# A nanobody against a plant dUTPase

The surface this nanobody covers is a patch of strands and loops, mixing hydrophobic side chains, exposed backbone and acidic residues. It belongs to deoxyuridine 5'-triphosphate nucleotidohydrolase (dUTPase) from Pentapetalae.

Target sequence: MVSFFFFTIICYHCILRSAAETKVPARGKALVPTDLSIAIPEGTYARIAPRSGLAWKHSMDVGAGVIDADYRGPVGVILFNHSDVDFVVKVGDRIAQLIIEKIVTPDVLEVENLDSTVRGEGGFGSTGV

Starting nanobody: QLQLVESGGGLVQPGGSLRLSCEASGSTDNILLVAWYRQAPGKQRELVAWITDGGIIKYADSVKGRFTISRDNAKNTVYLQMNSLRPEDTAIYYCAAMQALGDRQYFHWGKGTPVTVSS

Predicted starting complex, target first:
């Protein structure tokens, strides 16, 4: 299990690699294991994002890609295959990227009205048409 | 909530066998991977084996050839068959599961089942 720590960065070089040969069925989905667990800074989350080459050339998409800062389980890449042909992931293939992003998680307040803004309901107040 | 309940632990002599079971109940949708971990006294919890929804399996090097993970989807149960047990296999064994809900990955733990291998 490999662990790494990110501070306030966008990880252009954080490529997730497959730990196992995995078939992603045509029009289907599969979990591709990575053999990684991560620890990331508080105030961030990790996002598993598709690689542009897999998305464009093979119609691969990533699902359930949010990894909270307190998650300590193994990182998995859920690939959806939007094509009509099976896609086989080989061991060591670059299957996704891992991006550590700063976030805010404010308390949710239910209010009766929203504050007005310059762009409100169409620019200057709700009277802009 | 997803709940994981382990069973099948106990006391066994070296060279013996045990079969652990992990039964999943409650919110069992979208379980993508089930794993067995173990923690010996004074040591960190370590991976023993996992199995994905697609049937991909991994074992820790220390248990390869002796342990077998399998599942019965009709029973929502994952098994760990432990053969040729050694005193070094003494630990609390934990079932864990990866679940994907609301575009997030969650990792759930069972309460553990103790295994003692002693001569």

Numbering runs sequentially along each chain and follows no antibody scheme. All structures and binding changes here are computed predictions, not measurements.

1. What happens when the binder's CDR3 takes Arg104Asn, replacing a residue that lies against target Val66 and forms a salt bridge with Asp68? The mutation is predicted to be tolerated, without gain, so the starting design stays. Asparagine still touches Val66 and hydrogen-bonds to Asp68, suggesting that the positive charge is dispensable.

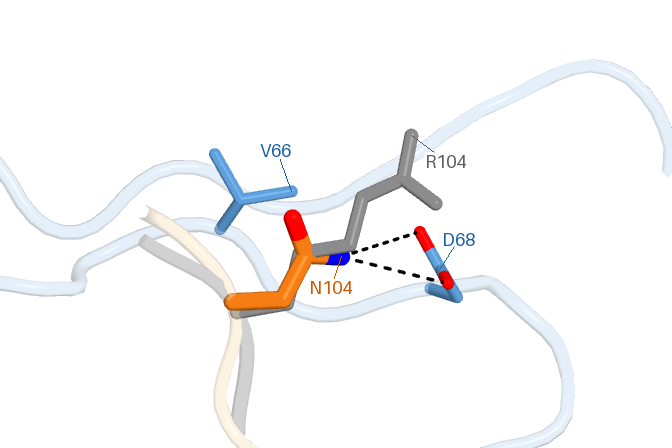
Arg104Asn beside target Val66 and Asp68, with the old side chain gray, the new one orange and target residues blue. Each close-up shows one of several predicted models, with close polar atoms joined by dashes; a bond that most other predictions lack is treated as absent in the text.

2. How does the binder fare with Leu32Ile and Gln105His? In CDR1, Leu32 touches target Leu31 and Ile78; in CDR3, Gln105 hydrogen-bonds to the backbone of target Ala64, Val66 and Gly76 and rests on Ile67 and Tyr71. The pair is far inferior by the score and is dropped. No reliable binding arrangement emerges. A rigid histidine ring may fail to reproduce glutamine's hydrogen bonds, but either mutation could be responsible.

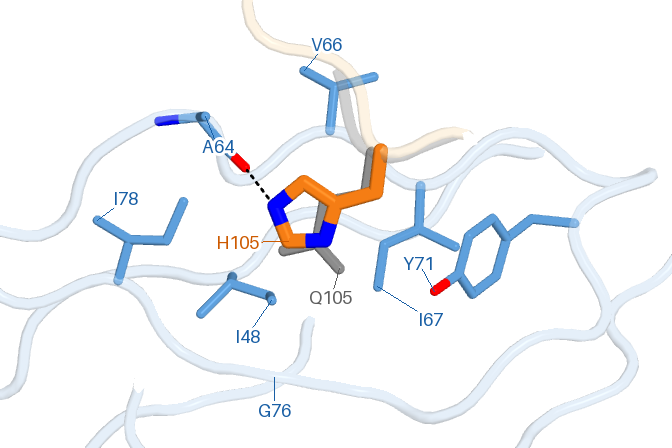
Gln105His among target residues including Ala64, Val66, Tyr71 and Gly76.

3. Does Ile57Thr matter, at a CDR2 position with no steady target contact? It is neutral by the score and is not kept. Threonine makes no steady contact either, which probably explains why its polarity matters little.

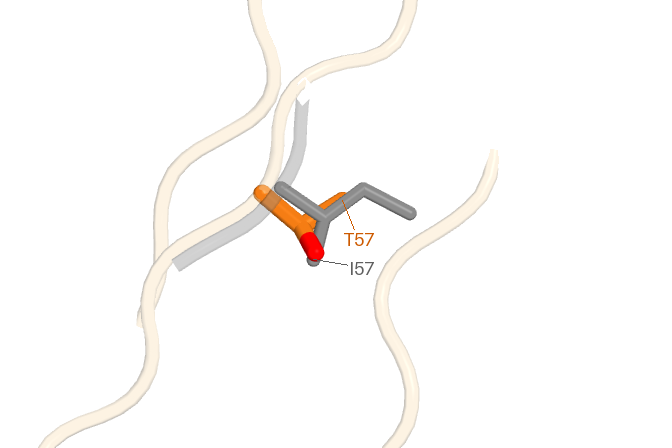
Ile57Thr, with no target residue near enough to draw.

4. What about Asp103Ser with Arg104Phe in CDR3? Asp103 bonds through its backbone to target Gly65 and Val66, while Arg104 pairs with target Asp68. The combination is predicted to be tolerated, leaving the starting design in place. Serine preserves the backbone bonds, which need no particular side chain, and phenylalanine lies against Val66 and Asp68. Again the salt bridge appears optional.

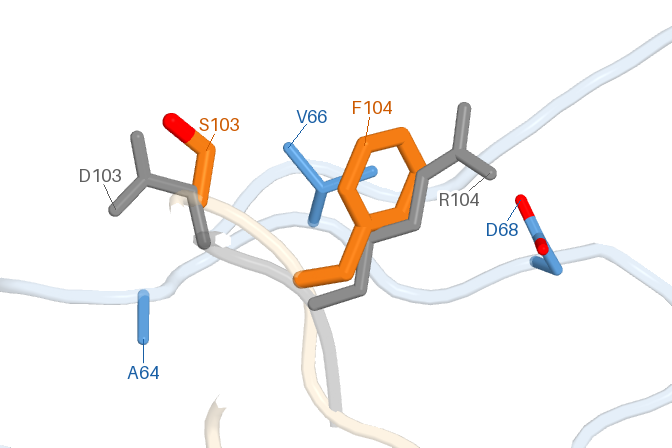
Asp103Ser and Arg104Phe near target Ala64, Val66 and Asp68.

5. What follows from Ile56Met and Gln105Leu, which alter a CDR2 contact with target Thr22 and the glutamine bonded to the target's backbone? Together they are predicted to be damaging, and neither is kept. The modelled complex is too uncertain to assign contacts. Leucine's side chain cannot hydrogen-bond, a plausible cost, although the methionine may contribute.

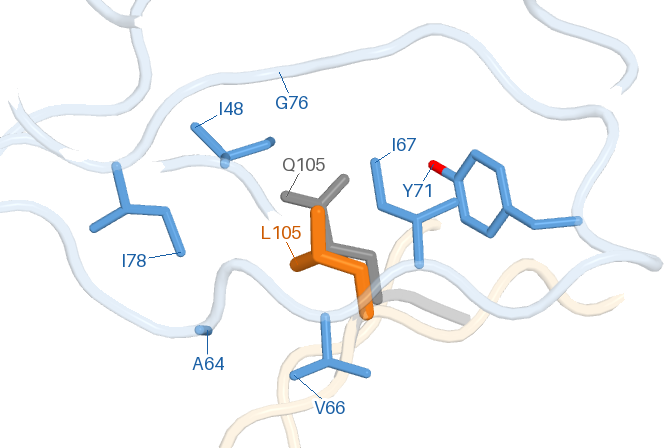
Gln105Leu with target neighbours including Ala64, Ile67, Tyr71 and Gly76.

6. What does Met98Ile do alone, where the CDR3 methionine touches target Leu31 and Pro74? By the score it is far inferior, and it is discarded. The binder can no longer be placed with confidence. Both residues are hydrophobic, so shape is the likely issue: branched isoleucine lacks methionine's reach and flexibility.

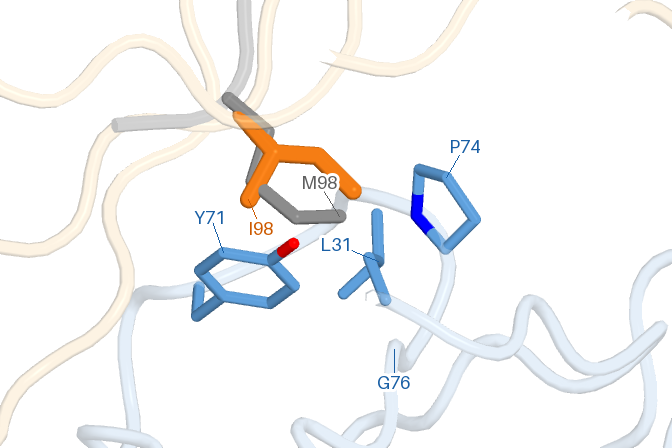
Met98Ile near target Leu31, Tyr71, Pro74 and Gly76.

7. How do Ile56Leu and Phe107Ala compare with the start? Ile56 meets target Thr22, and the CDR3 phenylalanine covers target Tyr71, Gly73 and Pro74. The pair is about level by the score and is not adopted. Alanine retains only Tyr71, while leucine adds target Ala20 and Pro33, so a gain at one site may offset a loss at the other.

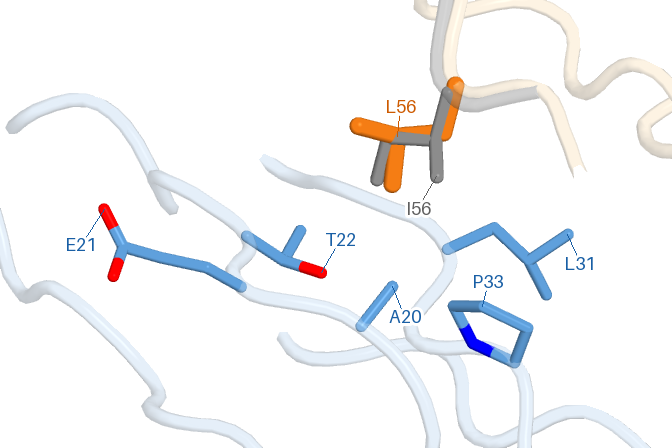
Ile56Leu beside target residues including Ala20, Thr22 and Pro33.

8. What if Leu32Val and Arg104Ala shorten two binder side chains, the first touching target Leu31 and Ile78, the second Val66 and Asp68? This is predicted to be tolerated, and the starting design remains the best design so far. Valine keeps only Leu31 and alanine only Val66, implying that the lost contacts contribute little.

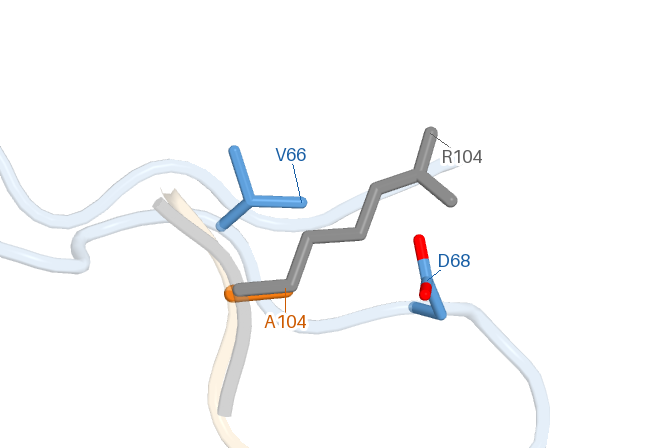
Arg104Ala beside target Val66 and Asp68.

9. Where do Val34Thr and Phe107Trp lead? Val34 in CDR1 has no steady target contact, whereas Phe107 sits on target Tyr71, Gly73 and Pro74. The pair is predicted to be advantageous, and both are carried forward. Tryptophan covers the same residues and threonine stays out of contact. Elsewhere, binder Trp50 gains a hydrogen bond to target Asp35, and binder Met98 and Gln105 settle against target Gly76. The broader ring may fit this loop better, though this round cannot separate the mutations.

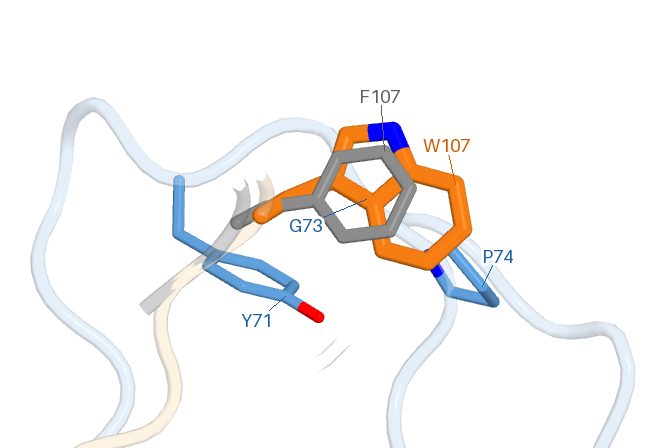
Phe107Trp against target Tyr71, Gly73 and Pro74.

10. How does this new design respond to Leu32Ile and Asp53Thr? Leu32 contacts target Leu31 and Ile78, and Asp53 in CDR2 just grazes Leu31. The result is far inferior by the score and is set aside. Isoleucine keeps both partners and threonine has no steady one, but binder Trp50 loses its hydrogen bond and Gln105 its packing against target Ile67 and Tyr71. Leu32Ile, shared with round 2, is a suspect, although it is never tested alone.

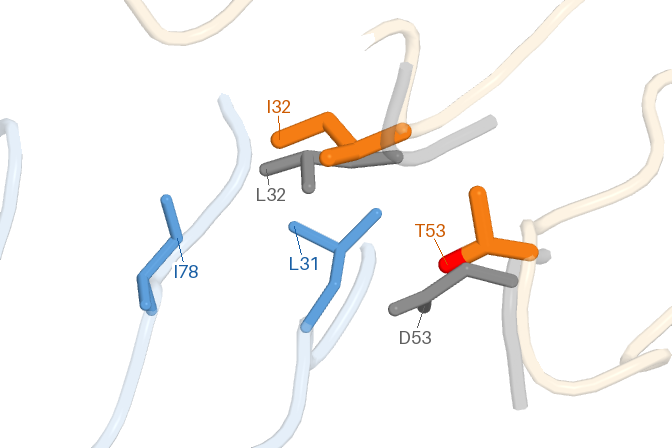
Leu32Ile and Asp53Thr near target Leu31 and Ile78.

11. What comes of Trp50Ile with Asp103Phe? Trp50 in CDR2 rests on target Pro33 and bonds to Asp35, while Asp103 pairs with the target's backbone. The combination is predicted to be damaging and is not retained. Phenylalanine keeps the backbone bonds, but isoleucine scarcely reaches Pro33 and cannot bond to Asp35, making the missing tryptophan the likelier cause.

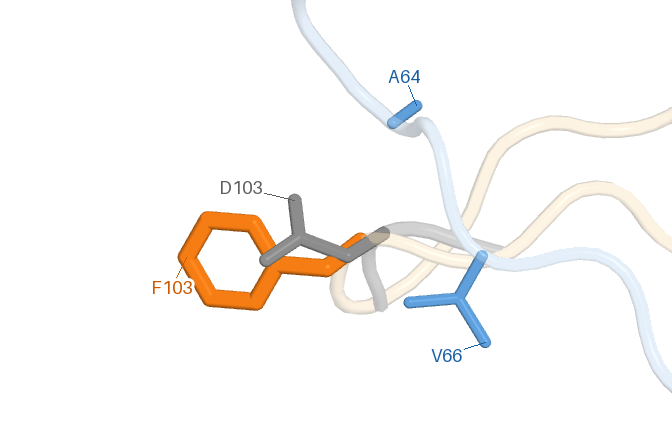
Asp103Phe beside target Ala64 and Val66.

12. What is the effect of Ala100Val in CDR3, where alanine only brushes target Ala64 and Ile78? This variant is superior by the score and becomes the best design so far. Valine makes full contact with both, so its extra methyl groups probably fill a small hydrophobic gap.

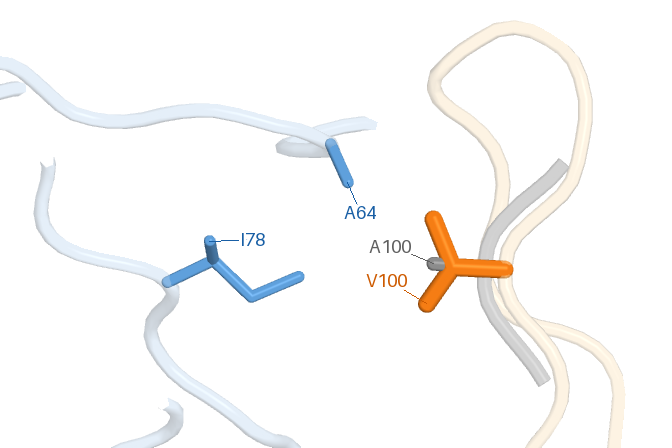
Ala100Val next to target Ala64 and Ile78.

13. Do Leu33Met and Gly54Ser change anything, given that Leu33 in CDR1 touches target Leu31 and Gly54 in CDR2 has no steady partner? They are predicted to be advantageous, and both are kept. Methionine still touches Leu31, serine finds no lasting contact, and binder Val100 loses target Ile78. The contacts do not explain the gain.

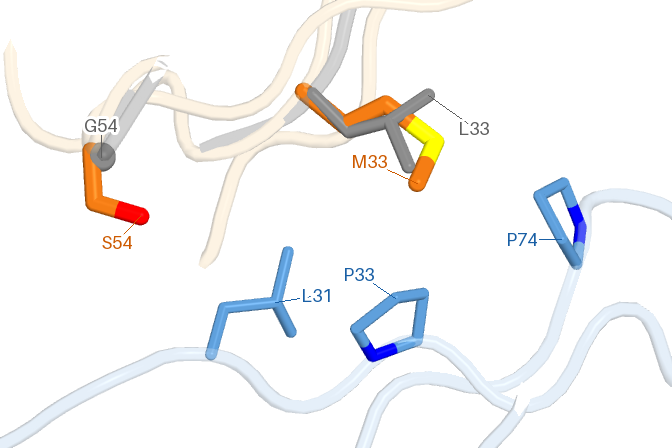
Leu33Met and Gly54Ser with target Leu31, Pro33 and Pro74.

14. What happens when Trp50Val and Trp107Leu replace two binder rings, one at target Pro33 and Asp35, the other over Tyr71, Gly73 and Pro74? The design is inferior by the score, so both tryptophans stay. Valine loses Pro33 and Asp35 and merely skims Pro74, while leucine misses Pro74. Lost coverage at either site could account for this.

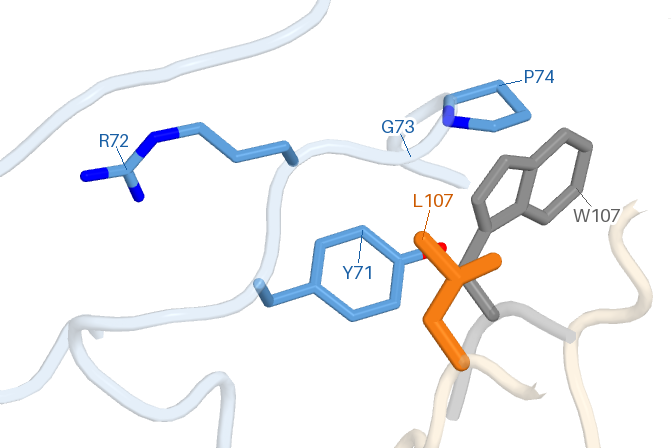
Trp107Leu beside target Tyr71, Arg72, Gly73 and Pro74.

15. And what of Trp107Ile alone, replacing the ring over target Tyr71, Gly73 and Pro74? It is predicted to be damaging and is rejected. Isoleucine holds Tyr71 and Gly73 but misses Pro74, and binder Gln105 stops packing against target Gly76. A broad, flat ring seems to span this loop better than a compact branched chain.

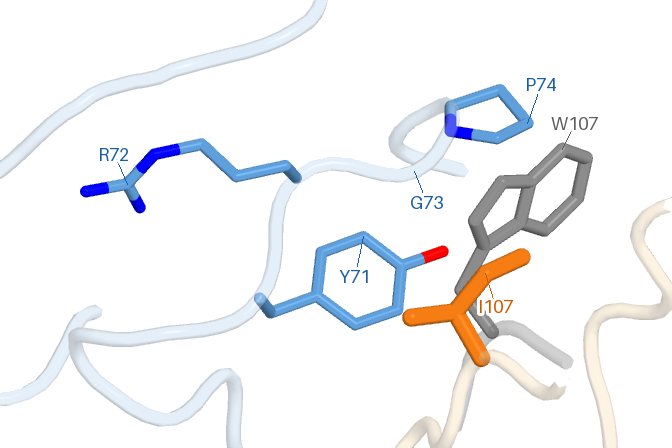
Trp107Ile beside target Tyr71, Arg72, Gly73 and Pro74.

The overall best design carries Leu33Met, Val34Thr, Gly54Ser, Ala100Val and Phe107Trp. It is far superior to the start by the score, and its interface is predicted with moderate confidence.

Final nanobody: QLQLVESGGGLVQPGGSLRLSCEASGSTDNILMTAWYRQAPGKQRELVAWITDSGIIKYADSVKGRFTISRDNAKNTVYLQMNSLRPEDTAIYYCAAMQVLGDRQYWHWGKGTPVTVSS

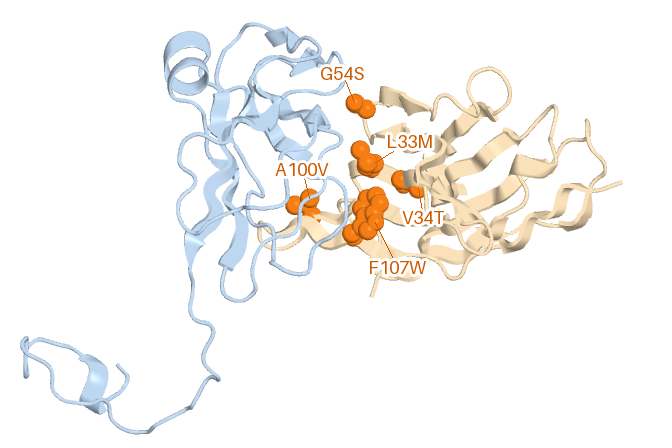
The final complex, with the target pale blue, the binder pale orange and the mutated side chains as orange spheres.

What, then, does this target want from a binder? In CDR3, the predictions favor tryptophan at 107 over the target's Tyr71 to Pro74 loop, valine at 100 against target Ala64, and flexible methionine at 98 against target Leu31. They also appear to favor glutamine at 105 for bonding to exposed backbone and tryptophan at 50 for target Pro33 and Asp35, though both are changed only in pairs. Binder Leu32 and Met33 add hydrophobic cover over target Leu31, while Thr34 and Ser54 come along without a demonstrated role of their own.

Binder position 104 accepts varied side chains, and 103 makes its bonds through backbone. The predictions argue against isoleucine at 98 or 107 and, less certainly, against isoleucine at 32, smaller aliphatic residues at 50, and histidine or leucine at 105.